Substitutions in a minibinder against a Bacteroidales ACT domain-containing protein

Target, an ACT domain-containing protein from Bacteroidales: MLLKQLSVFLENKPGRITQVTKALDEIGVNITAFNIADTSEFGILRMIVDNIDTALQALKAQGFSVRTTQVVGLVVPHQPGGMYQALEHVDKAGIEIEYMYAFAYNSKAAVIIKADDTQKLVEVLSGSGYHVLQEGELIQD

Starting minibinder: GPSRIEVRLRREDGKAIRAAKIDLSKPFTAADRARVNLLKELAEFVTPEDAARLRRLVRALRRLMRQ

Computed backbone of the complex, before any changes:
Amino acid sequence: MLLKQLSVFLENKPGRITQVTKALDEIGVNITAFNIADTSEFGILRMIVDNIDTALQALKAQGFSVRTTQVVGLVVPHQPGGMYQALEHVDKAGIEIEYMYAFAYNSKAAVIIKADDTQKLVEVLSGSGYHVLQEGELIQD
Amino acid sequence: GPSRIEVRLRREDGKAIRAAKIDLSKPFTAADRARVNLLKELAEFVTPEDAARLRRLVRALRRLMRQ
Repeated sequence: MLLKQLSVFLENKPGRITQVTKALDEIGVNITAFNIADTSEFGILRMIVDNIDTALQALKAQGFSVRTTQVVGLVVPHQPGGMYQALEHVDKAGIEIEYMYAFAYNSKAAVIIKADDTQKLVEVLSGSGYHVLQEGELIQD
Repeated sequence: GPSRIEVRLRREDGKAIRAAKIDLSKPFTAADRARVNLLKELAEFVTPEDAARLRRLVRALRRLMRQ
């Protein structure tokens, strides 16, 4: 039910992100969303892809350090202030958001959320009527 | 000195990483919280011994940030 993110360790050297995207392009894997967290010493590239098992094996075969991470996808509510209201539910439940990043999905906005209690996050958002993305929903337009 | 923590870790391939410098003499910022969360994430990419050490450090830092 939860989405899976690819998490790729990158040395801070030129061209590493390009190498990852080239590797995925060569095997026909689409990147739906991405984010990078970096320091002066290293980075972690976070990606949502349409065929994560194939992508994982291909990147490992090319020598990248790569893992999968369970994350929550939330469709941004259509109404003004809807995102604020969703995050307020999360905060009131005592859930710590560790990071999040946005992307476009079916002419809507969506966010990827990594939190300290992923199952509680899903329960809070789904129980409050928000659209939590399921594995497979991101394969289409 | 003792008011600063420099985090140095080893990848499974043996290469060293200087993961973070954290200044304990100042109030923690949003950037410091993000750094600690990144250290948690980094634990997936280092040796098991360093991952255990890093997870202990992350727990300790989070406790300090809640005070």

Every structure and binding outcome here is a computer prediction, not a measurement.

What happens if the starting binder, our best design so far, takes Arg11→His in its first strand and Leu42→Phe and Glu44→Asp in its first helix?

Prediction: Binding is about unchanged, so the substitutions are dropped. His11 trades a salt bridge with target Glu11 for a hydrogen bond to target Ser65. Position 42 still rests against target Phe9 and Phe42, and Asp44 preserves a backbone hydrogen bond to target Arg67.

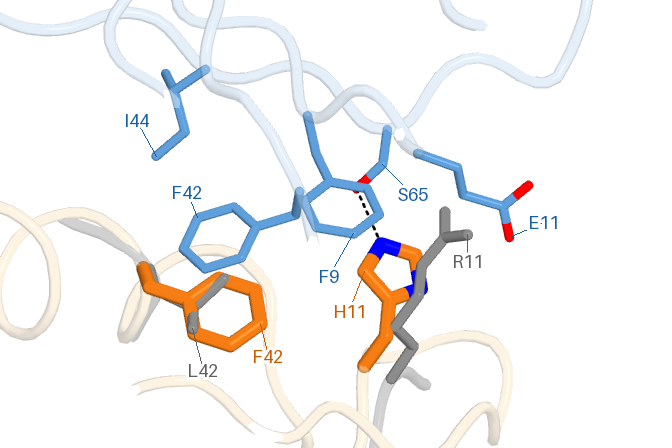
Leu42→Phe and Arg11→His, with old side chains gray, new ones orange, and target residues including Phe9, Glu11 and Phe42 blue. These views use one predicted model apiece and draw its polar contacts as dashes; the description keeps to bonds found in a majority of the models.

How about Leu38→Ile in the first helix, with Arg66→Lys in the second?

Prediction: Binding stays much the same, and the starting design is retained. Ile38 keeps target Ala37 and Phe42 as neighbors while exchanging Ile44 for Thr39. Lys66 gives up only a glancing contact with target Glu96.

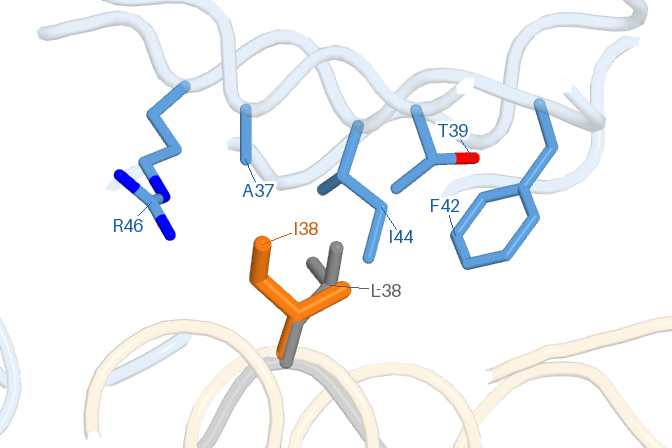
Leu38→Ile beside target Ala37, Thr39, Phe42 and Ile44.

What if neighboring charges on the first helix turn hydrophobic, through Lys40→Trp and Glu41→Leu?

Prediction: The pair is predicted to diminish binding sharply, and the binder cannot be placed reliably. Binder Lys40 normally forms a salt bridge with target Glu98, and binder Glu41 with target Arg46. Neither replacement can balance those charges, which may explain the loss.

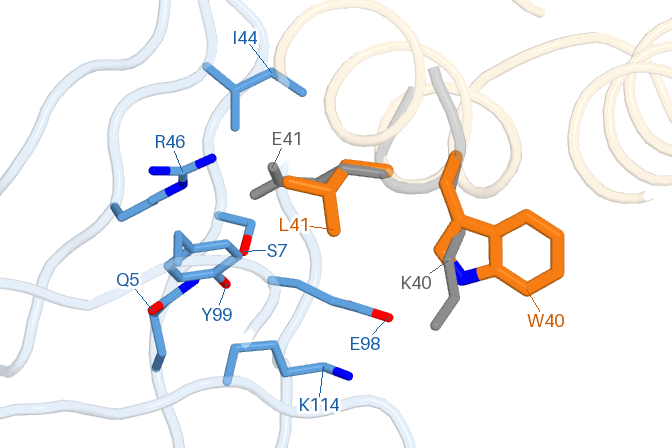
Lys40→Trp and Glu41→Leu, overlaid on the earlier design's pose, near target Arg46 and Glu98.

Where do Lys40→His and Phe45→Val take us?

Prediction: Binding is greatly diminished, with no dependable structure for the complex. The original Phe45 ring, on the first helix, nestles among target Ser7, Phe9, Ile44, Ser65, Val66 and Arg67. Valine is probably too small for that site, though losing lysine's charge may also matter.

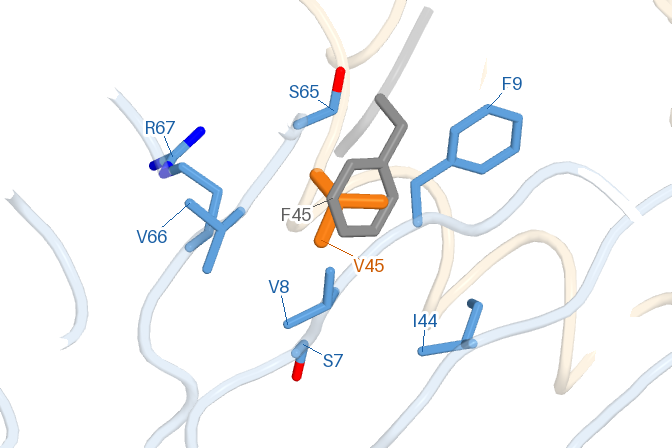
Phe45→Val among target Ser7, Phe9, Ile44 and Arg67.

What do you expect from Leu38→Ile with Leu42→Arg?

Prediction: This design diminishes binding severely and leaves the binder's placement uncertain. Since Ile38 is tolerated in an earlier design, suspicion falls on Arg42, which puts a charge where leucine meets the nonpolar rings of target Phe9 and Phe42.

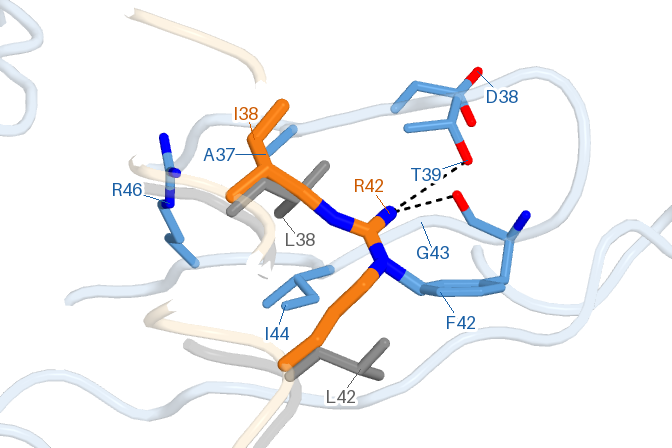
Leu38→Ile and Leu42→Arg near target Ala37, Phe42 and Ile44.

How does the binder fare with Glu41→Ile and Phe45→Leu?

Prediction: Binding falls steeply, and no trustworthy arrangement emerges. Isoleucine cannot replace the salt bridge to target Arg46, and leucine offers less surface than the ring beside target Phe9. Either loss could contribute.

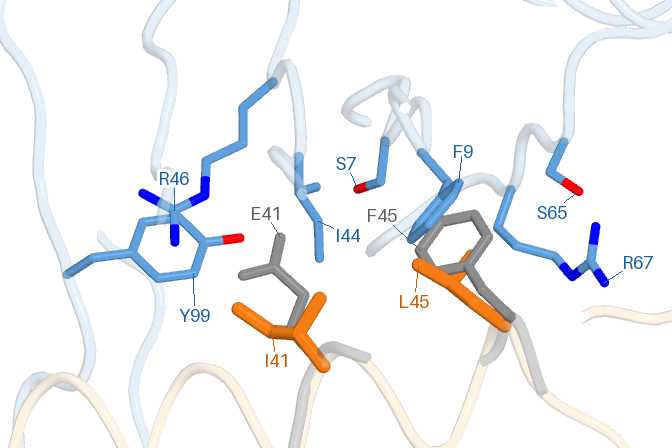
Glu41→Ile and Phe45→Leu, overlaid on the earlier design's pose, near target Phe9, Ile44 and Arg46.

What follows from Lys15→His in the second strand, together with Lys40→Gln?

Prediction: These substitutions diminish binding. His15 loses the salt bridge to target Glu11, and Gln40 merely grazes target Glu98, its predecessor's charged partner. Polarity alone seems a poor substitute for positive charge at one or both sites.

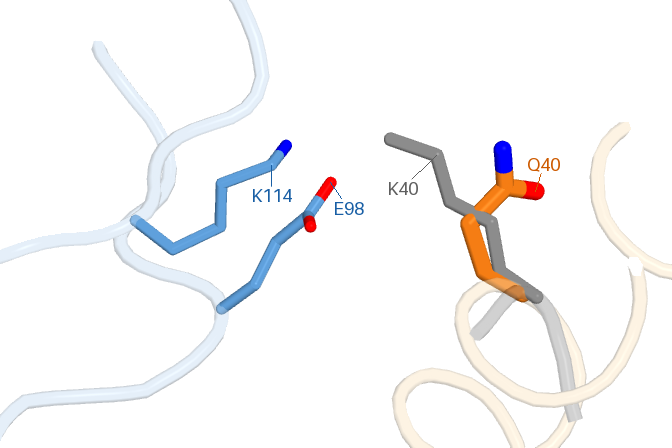
Lys40→Gln beside target Glu98 and Lys114.

What about Arg11→Leu, Leu42→Glu and Phe45→Tyr together?

Prediction: Binding is diminished relative to the starting design, still the best so far. Leu11 touches target Phe9 but cannot pair with target Glu11, and Glu42 loses leucine's aromatic neighbors. Tyr45 gains a hydrogen bond to the backbone of target Ser7 but leaves target Ile44 and Val66. The new bond apparently cannot repay these losses.

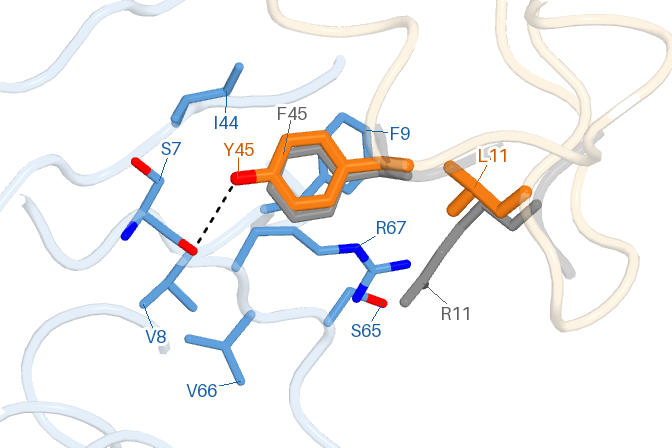
Phe45→Tyr and Arg11→Leu near target Ser7, Phe9, Ile44 and Val66.

What comes of Ile17→Met in the second strand and Arg62→Lys in the second helix?

Prediction: The pair is predicted to boost binding, and both carry forward in the new best design so far. Flexible Met17 reaches target Phe42 as well as Phe9, plausibly covering this hydrophobic patch more fully. The salt bridge from binder position 62 and a hydrogen bond from binder Asn37 both move from target Glu98 to Glu96. Neither substitution can claim the gain alone.

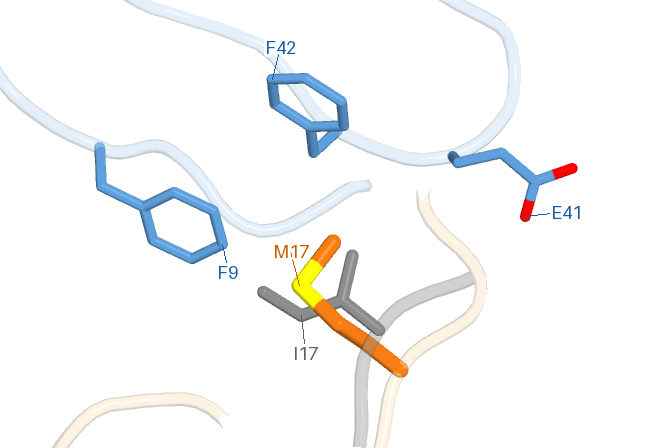
Ile17→Met beside target Phe9, Glu41 and Phe42.

How does this new design respond to Leu38→Phe and Phe45→Tyr?

Prediction: Binding is sharply diminished. Phe38 adds a contact with target Thr39, while Tyr45 again bonds to the backbone of target Ser7 and loses target Val66, along with Val8. The larger side chains may fit less comfortably despite their new contacts.

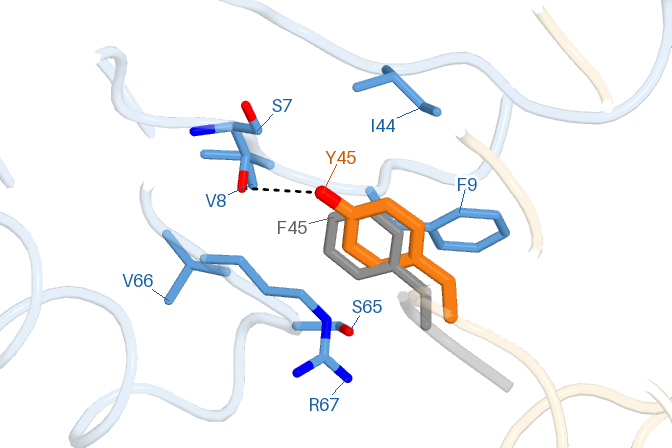
Phe45→Tyr among target Ser7, Val8, Phe9 and Val66.

What if Glu44→Asp returns, accompanied by Leu64→Arg in the second helix?

Prediction: Binding gets a boost, and both substitutions join the best design so far. Asp44 keeps the backbone hydrogen bond to target Arg67, and position 64 has no consistent target contact before or after. The contacts do not explain this gain.

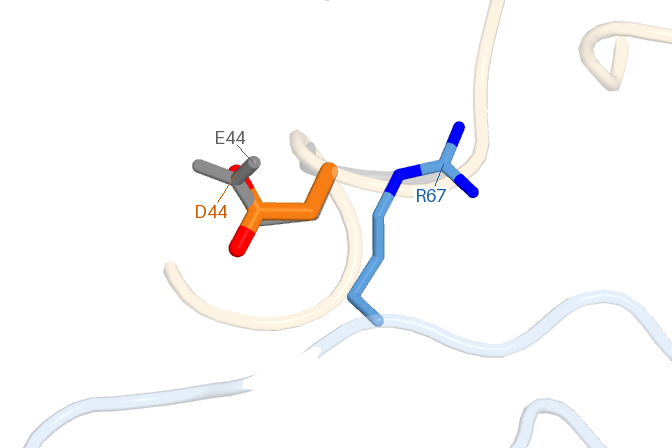
Glu44→Asp beside target Arg67.

Which way does binding move with Arg18→Phe in the second strand, plus Asp44→Thr and Arg66→Gln?

Prediction: The trio diminishes binding. Phe18 still lies against target Glu41 but cannot form arginine's salt bridge, a plausible cost. Thr44 retains the backbone bond, and Gln66 loses a faint contact with target Glu96.

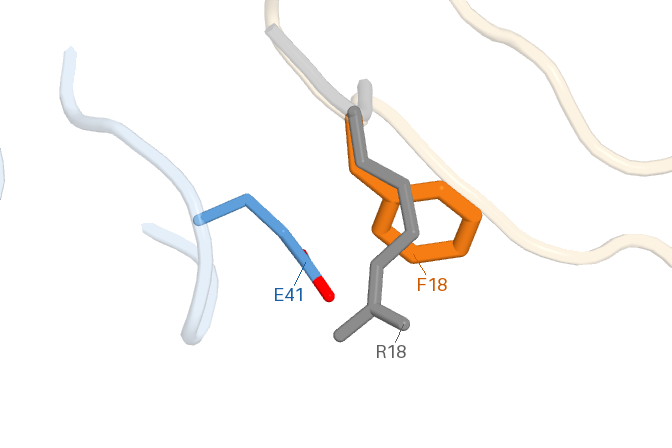
Arg18→Phe beside target Glu41.

What do Glu12→Ser, in a binder loop, and Phe45→Leu bring?

Prediction: They are predicted to diminish binding. Ser12 swaps a salt bridge with target Arg67 for hydrogen bonding to target Glu11. Leu45 no longer reaches target Ser7, and binder Arg18 separates from target Glu41. This fits a preference for phenylalanine at 45 without isolating it.

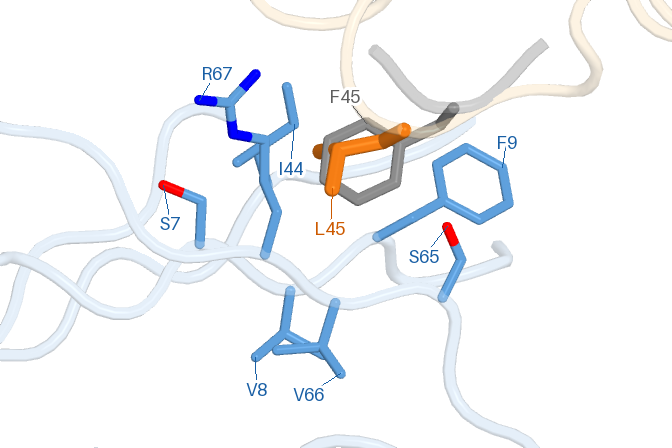
Phe45→Leu among target Ser7, Phe9, Ile44 and Ser65.

How would you judge Arg11→Val with Asn37→Arg in the first helix?

Prediction: Binding drops far below that of the best design so far. Val11 stays against target Phe9 without the salt bridge to Glu11. Arg37 loses asparagine's hydrogen bond to target Glu96 and forms no salt bridge, despite touching target Glu98. Nearby opposite charges do not necessarily pair.

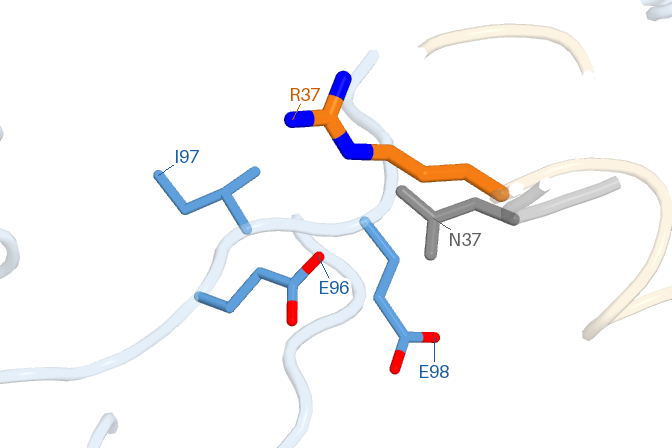
Asn37→Arg near target Glu96, Ile97 and Glu98.

What happens when the binder's strands take Arg11→Asn and Arg18→Glu?

Prediction: Binding is diminished. The salt bridges to target Glu11 and Glu41 give way to marginal contacts, and Glu18 brings a like charge toward the latter. These acidic target loops appear to favor positive partners.

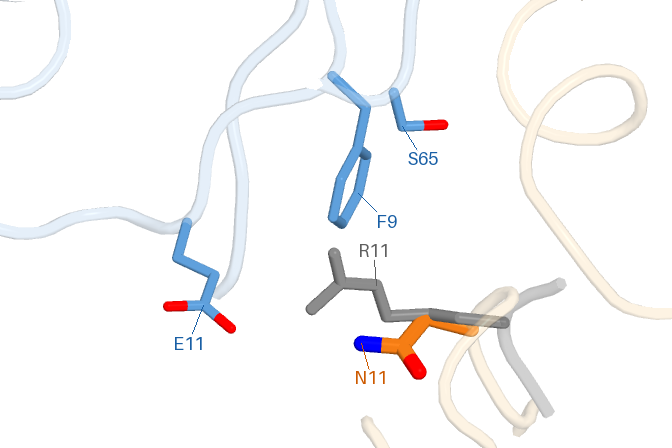
Arg11→Asn near target Phe9, Glu11 and Ser65.

What about added bulk, from Ala19→Leu in the second strand and Asn37→Tyr?

Prediction: This combination diminishes binding. Leu19 settles against target Phe42, and Tyr37 keeps a hydrogen bond to target Glu96. However, binder Arg18 and Lys62 lose salt bridges to target Glu41 and Glu98, respectively, perhaps outweighing a new one between binder Arg66 and target Glu96.

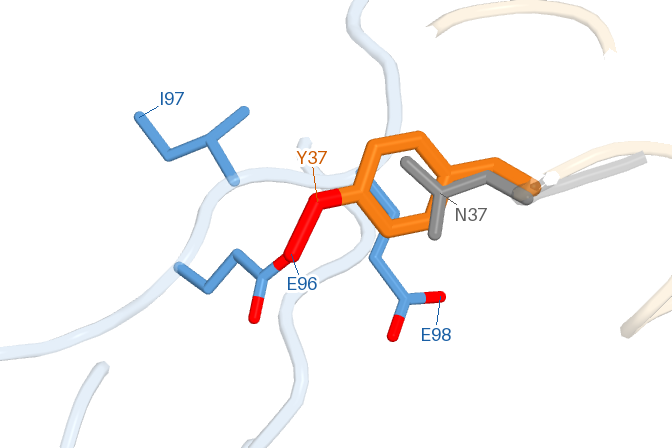
Asn37→Tyr near target Glu96, Ile97 and Glu98.

How do Arg35→His and Asn37→Trp, both on the first helix, play out?

Prediction: Together they diminish binding. His35 preserves contact with target Thr39, while Trp37 lies against target Glu96 and Glu98 without asparagine's hydrogen bond. Binder Lys62 again loses target Glu98 as Arg66 gains Glu96, suggesting that a large ring at 37 rearranges nearby charge pairs.

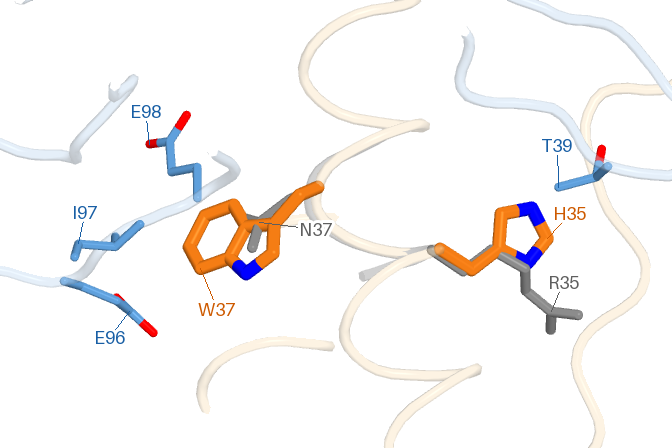
Asn37→Trp and Arg35→His near target Thr39, Glu96 and Glu98.

And if Ala19→Leu is paired with Leu42→Trp?

Prediction: Binding is heavily diminished. Trp42 leaves target Phe9 for Thr39 and Ile44, Leu19 only brushes target Thr39, and binder Leu38 loses target Ala37 and Phe42. The bulky tryptophan may be crowding the hydrophobic center.

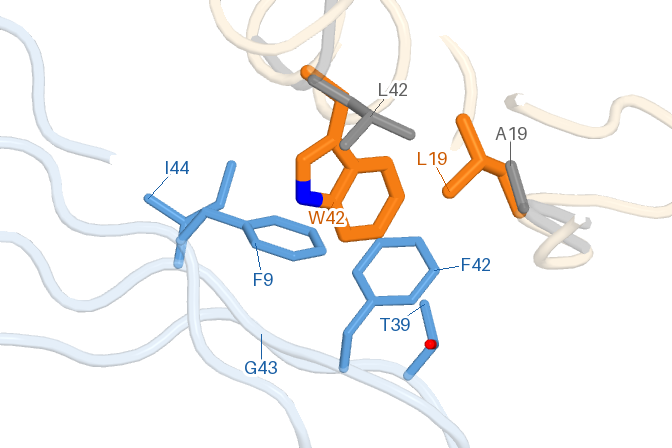
Leu42→Trp and Ala19→Leu near target Phe9, Thr39, Phe42 and Ile44.

What results from Leu9→Val in the binder's first strand, Lys26→Arg in a loop, and Arg35→Leu?

Prediction: The trio is predicted to boost binding, and all are kept. Binder positions 9 and 26 make no lasting target contact in either design, Leu35 touches target Thr39 more lightly than arginine does, and binder Asn37 loses its hydrogen bond to target Glu96. These contacts leave the improvement unexplained.

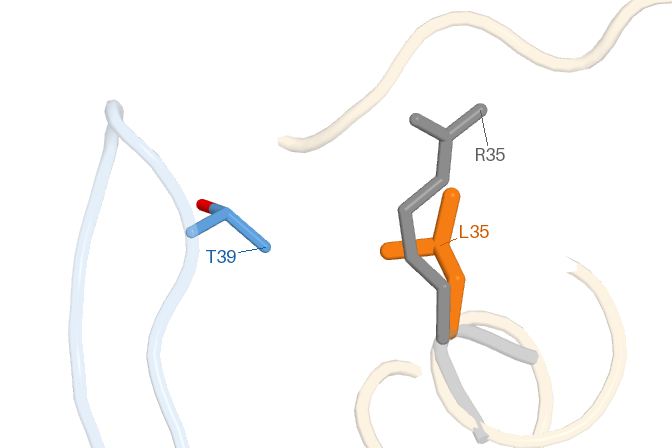
Arg35→Leu beside target Thr39.

This is the best design overall, with far better predicted binding than the start. It carries Leu9→Val, Ile17→Met, Lys26→Arg, Arg35→Leu, Glu44→Asp, Arg62→Lys and Leu64→Arg.

Final sequence: GPSRIEVRVRREDGKAMRAAKIDLSRPFTAADRALVNLLKELADFVTPEDAARLRRLVRALKRRMRQ

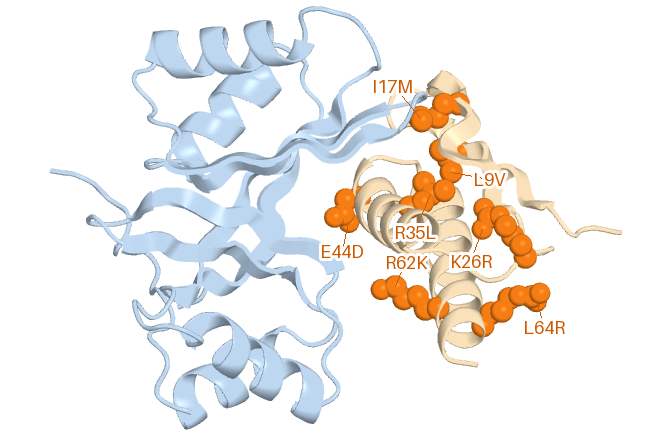
The final complex, with the target pale blue, the binder pale orange, and side chains that differ from the start as orange spheres.

So what does this target want from a binder? The predictions favor a closely fitted hydrophobic center. Binder Phe45 sits among target Ser7, Phe9, Ile44 and Val66, binder Leu42 and Met17 cover target Phe9 and Phe42, and binder Leu38, where isoleucine also seems tolerated, meets target Ala37.

Around that center they favor complementary charges: binder Arg11 and Lys15 for target Glu11, binder Arg18 for target Glu41, binder Lys40 for target Glu98, binder Lys62 for target Glu96 and Glu98, and binder Glu41 for target Arg46. Compact asparagine is preferred at binder position 37, while the backbone bond at 44 survives with each side chain tried.

Because the substitutions come in groups, individual blame remains an inference. Still, the predictions argue against removing those charge pairs, shrinking Phe45 or giving it a hydroxyl, placing a charge or tryptophan at binder position 42, and enlarging Asn37.